The target was ferrous iron transport protein A from unclassified Gammaproteobacteria: MDQALNLNHPETGFHGLISHIGGGKALQKKLMSLGLRKGQEILVLHQRHGGVVVSSNGSRVALGSSIAANVFLRPTPAQDTDTLT

The starting antibody Fv, numbered sequentially along each chain, was: VH: EVQLQESGPSLVKPSQTLSLTCSVTGDSITLSRWSWIRKFPGNKLEYMGYISHSGRTYYHPSLKSRISITRDTSKNQHYLQLSSVTTEDTATYYCANDFRRYWGEGTLVTVSA VL: DIVLTQSPATLSVTPGDSVSLSCRASQSVRDFLHWYQQKSHESPRLLIKYATFSVSGIPSRFSGSGSGTDFTLSINSVETEDFGMYFCQQVYSWPFTFGGGTKLEIK

The two are predicted to dock like this:
Amino acid sequence: MDQALNLNHPETGFHGLISHIGGGKALQKKLMSLGLRKGQEILVLHQRHGGVVVSSNGSRVALGSSIAANVFLRPTPAQDTDTLT
Amino acid sequence: EVQLQESGPSLVKPSQTLSLTCSVTGDSITLSRWSWIRKFPGNKLEYMGYISHSGRTYYHPSLKSRISITRDTSKNQHYLQLSSVTTEDTATYYCANDFRRYWGEGTLVTVSA
Amino acid sequence: DIVLTQSPATLSVTPGDSVSLSCRASQSVRDFLHWYQQKSHESPRLLIKYATFSVSGIPSRFSGSGSGTDFTLSINSVETEDFGMYFCQQVYSWPFTFGGGTKLEIK
């Protein structure tokens, strides 16, 4: 089992792959209608009080913390950061 | 529905700067990562660099002294500049969306005296 | 830099044949590998992402397998529209690199 992060943890600029969606079928269908499904890439635009805003498939999506906790991620190696010198 | 279109001169003289524009319609350049890739004669592909959603740039080490990628968010465009070109820079240049992995049509740039 | 070696360089087949194209990485890229198709006078088109994930709009006869250093693109029952160049790309380690390509041509 991957030690997957969920959407509440990554910082702004994090780029990841959705590894799976937790919760029930109703939540999974709702997130799928927003373009959030297993295998979809996401970019974290903002962490905010009580949730997160991401970019998925060219659209901005805002998720509350309880929903974001069900979106599991695998990081991609090429993050949008300034850590290289 | 989403379109990427490269534009710029098809012929550039050695020692000049190659300048290309990528025009994006149907997607916002602030919501993704945007790259420039070139294909040399003989089918060799090179990932030249990218500009992030926040405007930071990352360049292939072999090009770092000659390359510049910039953007204009109000026009939804990003740009490639490659200075001091030689005939070895002759290639088809593509812009691409790295997040959703689709490419523009490409533009052939020939570097010749 | 991670070198991707594609084999064979050219593959001549008859429509209806099933084929496998190889991409080998000089070091592990886990599953951070994509496959592209490029037909004459067209832009590359993504076929398979992250080694094994299907892409919407791509015929099901295309599939990917492998991880680490050895990857395979399989085409089950090649159609005439499939002839062209095939490239693998690793997105594991900067700078990102492409393989040298496999030309799929009609026999």

All structures and binding outcomes described here were computed, not measured.

In round 1, VH Arg33→Gly + Arg56→Tyr + Tyr58→Ile was strongly disfavored by the calculation relative to the starting design. Arg56, in CDR-H2, had formed a salt bridge with target Asp82, while Arg33 in CDR-H1 and Tyr58 in CDR-H2 had only grazed the target. The variant could not be placed reliably, so its contacts were unknown. Removing two positive charges near an acidic loop may have hurt, but no single replacement could be blamed, and none was kept.

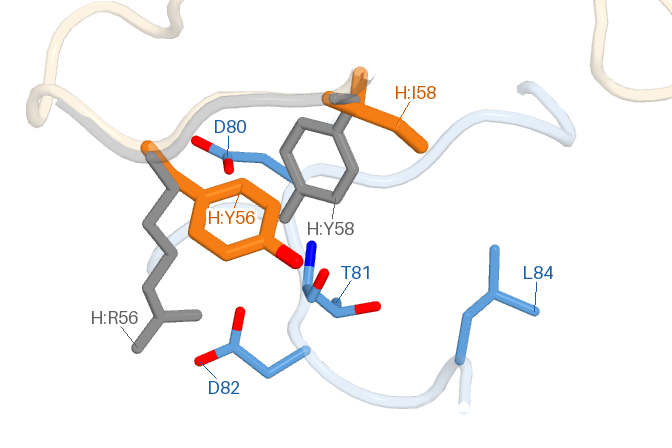
VH Arg56→Tyr + Tyr58→Ile overlaid on the earlier pose near target Asp80 and Asp82, with old side chains in gray, new ones in orange and target residues in blue. Dashes in these pictures mark polar contacts in a single prediction; the text counts only contacts that most of the models share.

Round 2 tried VH Phe99→Thr, which was predicted to be deleterious and was dropped. This CDR-H3 ring had rested against target His15, Glu41, Ile42, Leu43, Ser55 and Ser56. With threonine, no dependable binding arrangement emerged. A small, branched side chain probably could not cover the same broad surface.

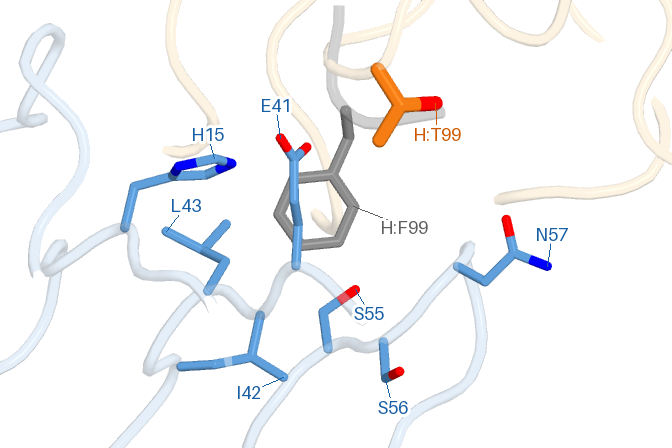
VH Phe99→Thr beside target His15, Glu41, Leu43 and Ser55.

VL Phe32→Tyr, in round 3, was predicted to be neutral. The CDR-L1 phenylalanine had lain against target Thr76 and Pro77. Tyrosine lay against Arg74 and Pro77 and hydrogen-bonded to the backbone of Pro75, while VL Tyr92 lost its packing against Pro77. The gains and losses apparently balanced, and the starting design remained the best design so far.

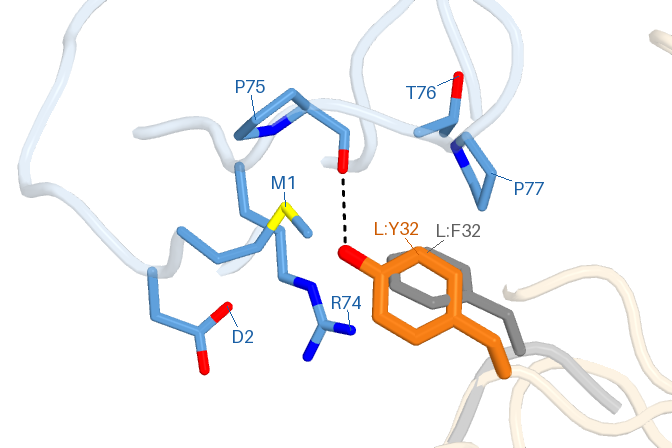
VL Phe32→Tyr alongside target Arg74, Pro75, Thr76 and Pro77.

Round 4 introduced VL Tyr92→Asp, and the calculation favored it. The CDR-L3 tyrosine had leaned on target Pro77, which aspartate scarcely reached. However, a close approach between two positive residues, VL Arg30 and target Arg74, disappeared. Relief of that repulsion may have outweighed the lost packing. This variant became the best design so far.

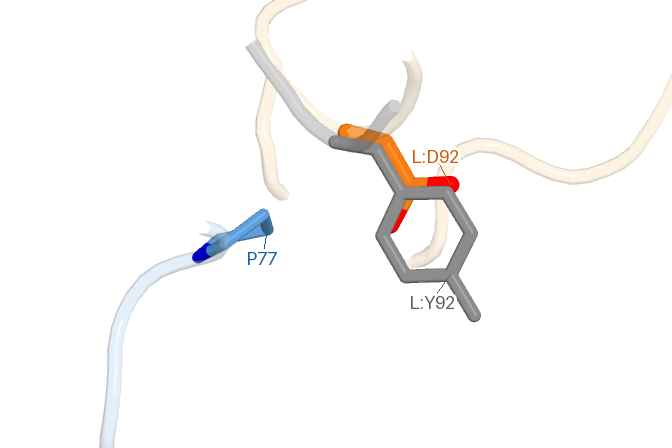
VL Tyr92→Asp next to target Pro77.

In round 5, VH Arg101→Phe was predicted to be beneficial. The CDR-H3 arginine had made a salt bridge with target Glu41. Phenylalanine instead sat against that glutamate, and VL Lys49, a framework residue, took over the salt bridge. VH His53 also gained contact with target Asp80, and VH Arg100 with target Gly58. The design seemed to have added packing while still giving Glu41 a charged partner, and the replacement was carried forward.

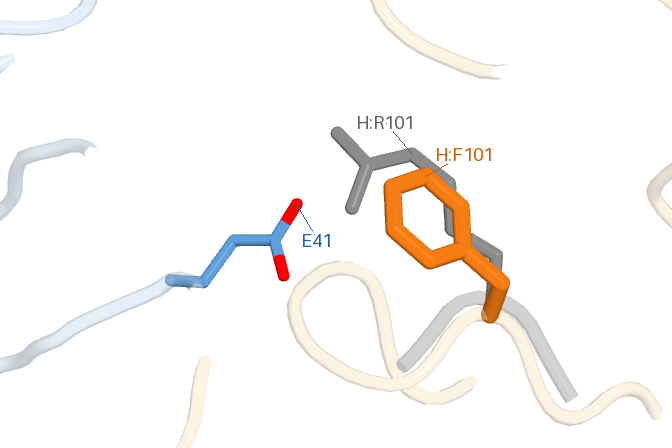
VH Arg101→Phe next to target Glu41.

Round 6 tested VL Arg30→Glu, which was predicted to be strongly deleterious. Arginine at this CDR-L1 position had only brushed target Pro77. Glutamate might have been expected to pair with target Arg74, but it made only marginal contact and no salt bridge. These contacts did not explain so large a penalty, and the best design so far was unchanged.

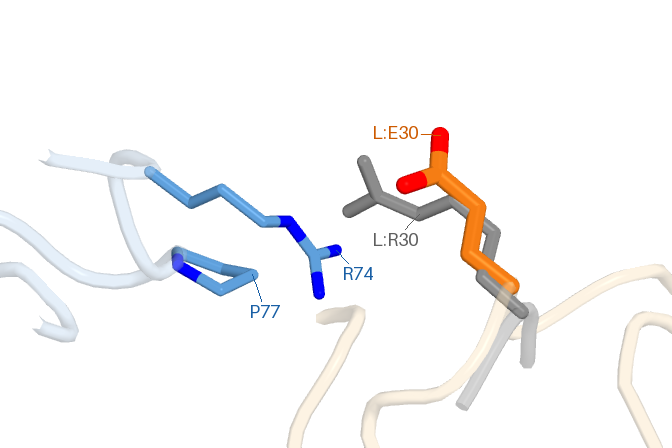
VL Arg30→Glu near target Arg74 and Pro77.

Round 7 combined VL Arg30→Glu + Phe53→Gln + Trp94→Arg, a set favored by the calculation. This time Glu30 did form a salt bridge with target Arg74. In CDR-L3, where Trp94 had made no consistent contact, Arg94 lay against target Ala78 and hydrogen-bonded to its backbone. In CDR-L2, Phe53 had covered target Lys38 and Gly39, whereas Gln53 only skimmed Leu17 and Gly39. VH His53 and Ser54 lost contacts with target Asp80, and VH Phe99 with target Leu43.

Since Glu30 alone had been disfavored, its effect evidently depended on its companions, or they outweighed it. Arg94 may have held the target loop so that the salt bridge could form, but its contribution was not isolated. All three replacements entered the best design so far.

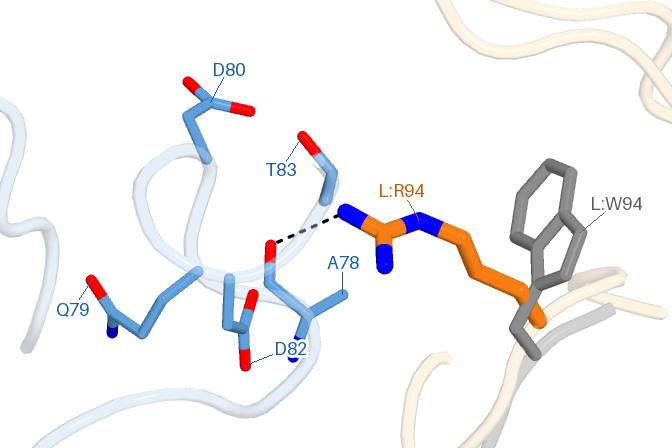
VL Trp94→Arg beside target Ala78, Gln79 and Asp80.

In round 8, VH Arg56→Lys + VH Arg100→Asn + VL Phe32→Tyr was heavily disfavored. Lys56 traded the arginine's hydrogen bond to the backbone of target Asp80 for a salt bridge with Asp82. In CDR-H3, Arg100 had hydrogen-bonded to target Asn57 and stretched along Asn57 and Gly58, which the shorter asparagine hardly reached. Tyr32 kept contact with target Arg74 and Pro77 but not Thr76, and VL Glu30 lost its salt bridge. New packing by VH Tyr50, His53 and Phe99 did not compensate. The losses at target Asn57 and Arg74 were plausible causes, though they could not be separated, and the set was discarded.

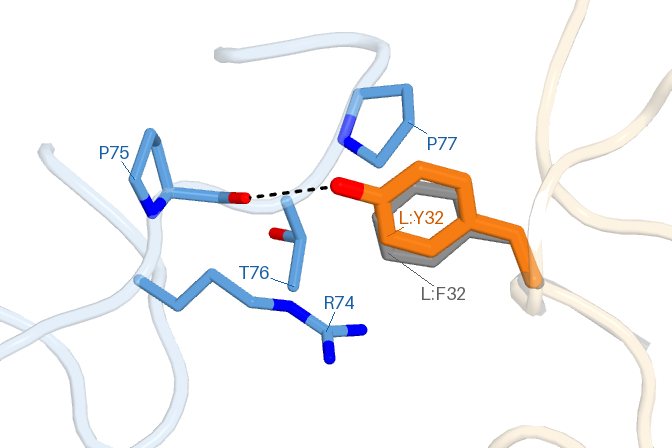
VL Phe32→Tyr with the target stretch from Arg74 to Pro77.

VH Arg56→Gln, the replacement in round 9, was predicted to be neutral and was not adopted. The hydrogen bond to the backbone of target Asp80 gave way to glancing contacts with Asp80 and Thr83. Neither that bond nor the positive charge seemed essential in this design, which suggested that losing the bond had not driven the previous round's result.

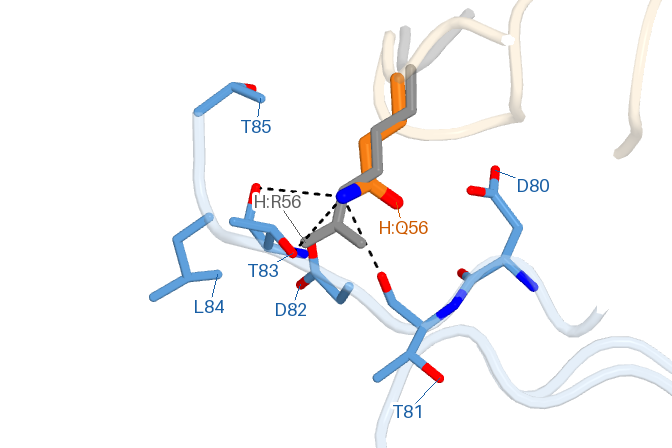
VH Arg56→Gln near target Asp80, Asp82 and Thr83.

Round 10 brought VH Ser52→Asp, and the calculation strongly disfavored it. The small, uncharged CDR-H2 serine had sat just within reach of target Asp80. Aspartate put a second negative charge close to that residue, making repulsion the likely explanation. Serine was retained: even a position with little contact could apparently be sensitive to charge.

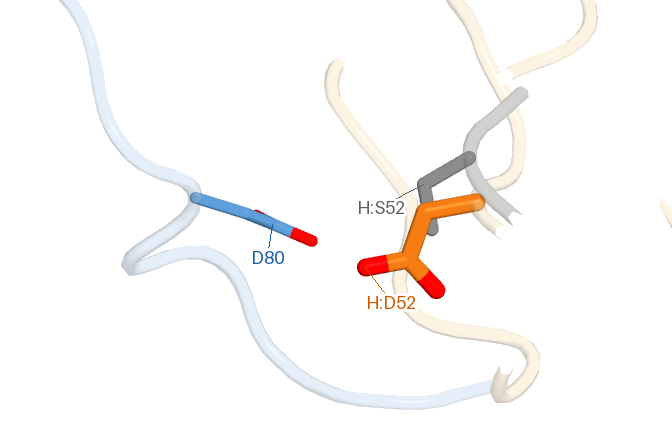
VH Ser52→Asp next to target Asp80.

For round 11, the predicted effect of VH Leu31→Thr + VH Tyr50→Thr + VL Asp92→Thr was neutral. In CDR-H1, Thr31 gave up the leucine's packing against target Leu45 and Ser55 and met Arg60 instead. It kept the backbone hydrogen bond to Ser55, a kind of bond that need not depend on the side chain. The other two positions made little contact before or after. Elsewhere, VH Thr30 hydrogen-bonded to target Arg60, while VH Arg33 paired with target Asp80 and took over the bond to the Ala78 backbone from VL Arg94. These exchanges appeared to cancel, and the set was not kept.

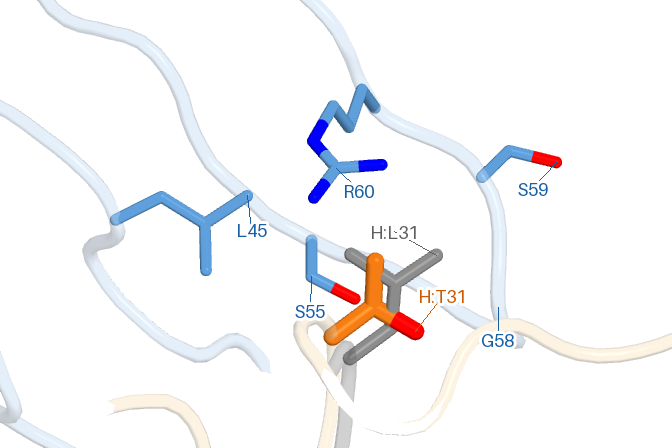
VH Leu31→Thr among target Leu45, Ser55 and Arg60.

In round 12, VH Tyr50→Phe made essentially no difference to the prediction. The CDR-H2 tyrosine had lightly touched target Ala78 and Asp80, and without its hydroxyl the ring had no lasting contact. VH His53 gained packing against target Leu45, and VH Phe99 against Leu43. The hydroxyl seemed dispensable, but the best design so far stayed as it was.

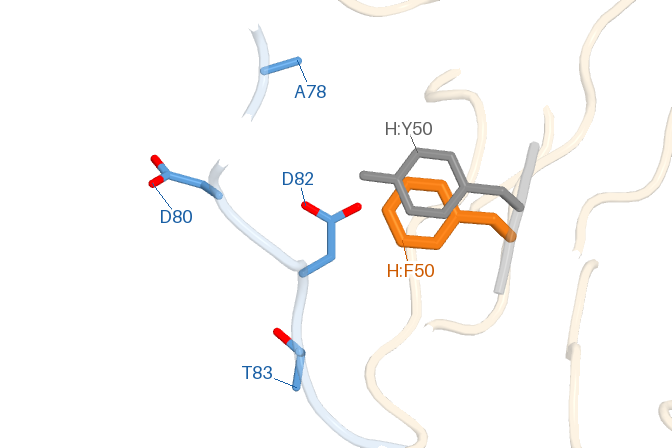
VH Tyr50→Phe near target Ala78 and Asp80.

Round 13 examined VH Phe99→Tyr, which was predicted to be neutral. Phenylalanine had rested on target His15 and Glu41, whereas tyrosine rested on His15 and Leu43. Target Glu41 gained packing from VL Tyr50 but lost its salt bridge with VL Lys49. Keeping an aromatic ring against His15 probably preserved what mattered most. The replacement was not carried forward.

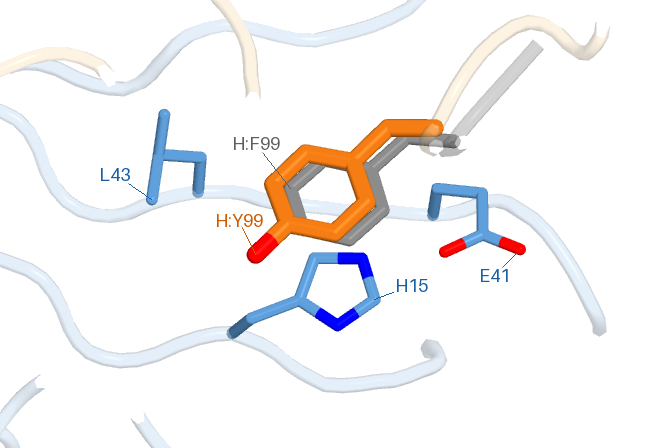
VH Phe99→Tyr beside target His15, Glu41 and Leu43.

VH Phe99→Asp followed in round 14 and was predicted to be highly deleterious. Aspartate hydrogen-bonded to target His15, but the ring's packing against His15 and Glu41 was gone. VH Arg33 again paired with target Asp80 and replaced VL Arg94 at the Ala78 backbone, and VH Ser52 gained contact with Asp80. Taken with the threonine and tyrosine results, this suggested that position 99 needed a broad aromatic surface, for which a hydrogen bond was no substitute. Phenylalanine stayed.

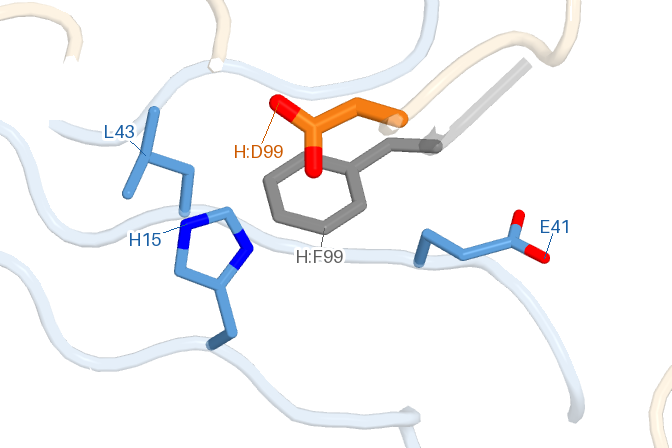
VH Phe99→Asp beside target His15, Glu41 and Leu43.

In round 15, VH Thr30→Ser was neither favored nor disfavored by the calculation. The CDR-H1 threonine had made faint contact with target Leu45 and Arg60, and serine only with Leu45. VH Ser52 and Phe99 gained packing against target Asp80 and Leu43, respectively. The missing methyl group apparently mattered little at this peripheral site, and threonine was retained.

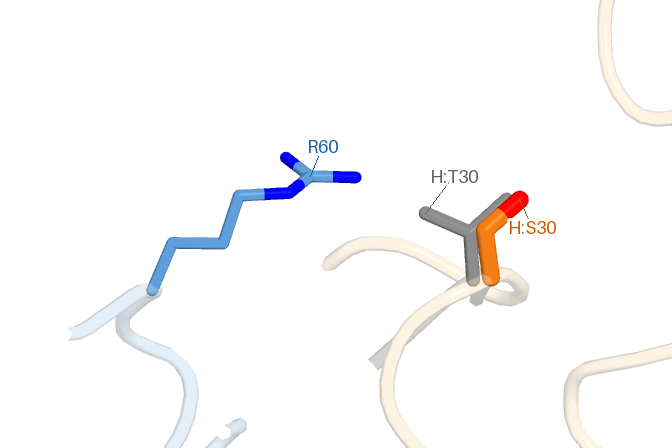
VH Thr30→Ser near target Arg60.

Round 16 tested VL Tyr50→Met, which the calculation strongly disfavored. This CDR-L2 tyrosine had set its ring against target Leu17 and Thr76 and hydrogen-bonded to Glu41. The methionine variant gave no trustworthy arrangement on the target and was rejected. Methionine lacks both the rigid ring and the hydroxyl, so either loss could have been responsible.

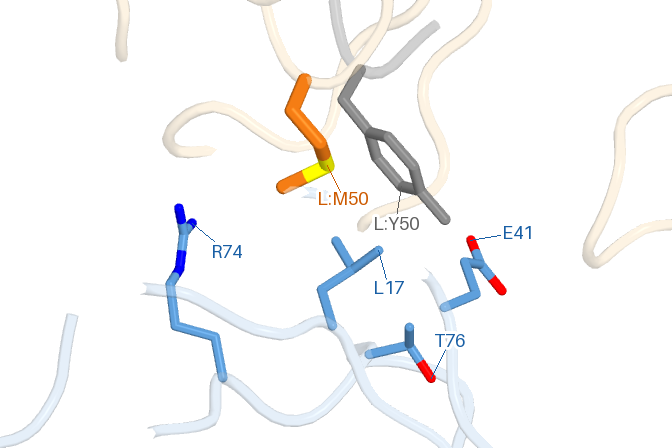
VL Tyr50→Met among target Leu17, Glu41, Arg74 and Thr76.

The best design overall was the one from round 7, carrying VH Arg101→Phe and VL Arg30→Glu + Phe53→Gln + Tyr92→Asp + Trp94→Arg. It was strongly favored over the starting design, and its interface was predicted with moderate confidence.

Its sequence was: VH: EVQLQESGPSLVKPSQTLSLTCSVTGDSITLSRWSWIRKFPGNKLEYMGYISHSGRTYYHPSLKSRISITRDTSKNQHYLQLSSVTTEDTATYYCANDFRFYWGEGTLVTVSA VL: DIVLTQSPATLSVTPGDSVSLSCRASQSVEDFLHWYQQKSHESPRLLIKYATQSVSGIPSRFSGSGSGTDFTLSINSVETEDFGMYFCQQVDSRPFTFGGGTKLEIK

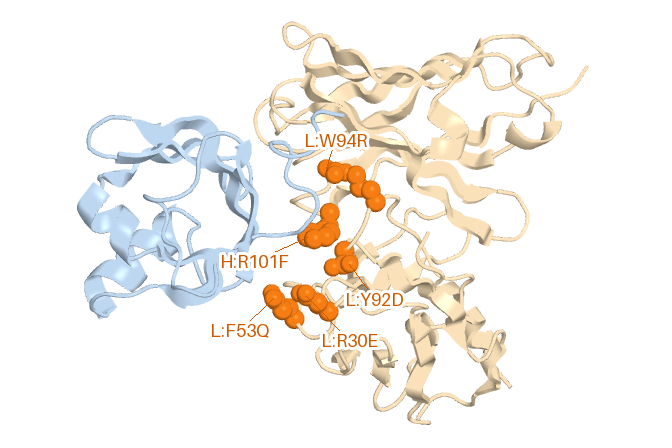
The whole final complex, with the target in pale blue, the binder in pale orange and the side chains that differ from the start as orange spheres.

Against this target, the predictions favored aromatic side chains over the strand surface around His15, Leu17 and Glu41. The clearest cases were VH 99, which accepted phenylalanine or tyrosine, and VL Tyr50. Phenylalanine was also preferred to arginine at VH 101, with VL Lys49 supplying the charged partner for target Glu41. Along target Arg74 to Ala78, the favored arrangement had VL Glu30 and Asp31 pairing with Arg74, an aromatic ring at VL 32, aspartate rather than tyrosine at VL 92, and VL Arg94 reaching the Ala78 backbone. Glu30 was favored only in the company of VL Gln53 and Arg94. On the modelled contacts, the long VH Arg100 side chain at target Asn57 and the backbone bond from VH 31 to target Ser55 also looked worth preserving, though neither was tested alone.

The predictions tolerated serine at VH 30, phenylalanine at VH 50 and glutamine at VH 56. They argued against small polar or acidic residues at VH 99, methionine in place of VL Tyr50, and a negative charge at VH 52 beside target Asp80.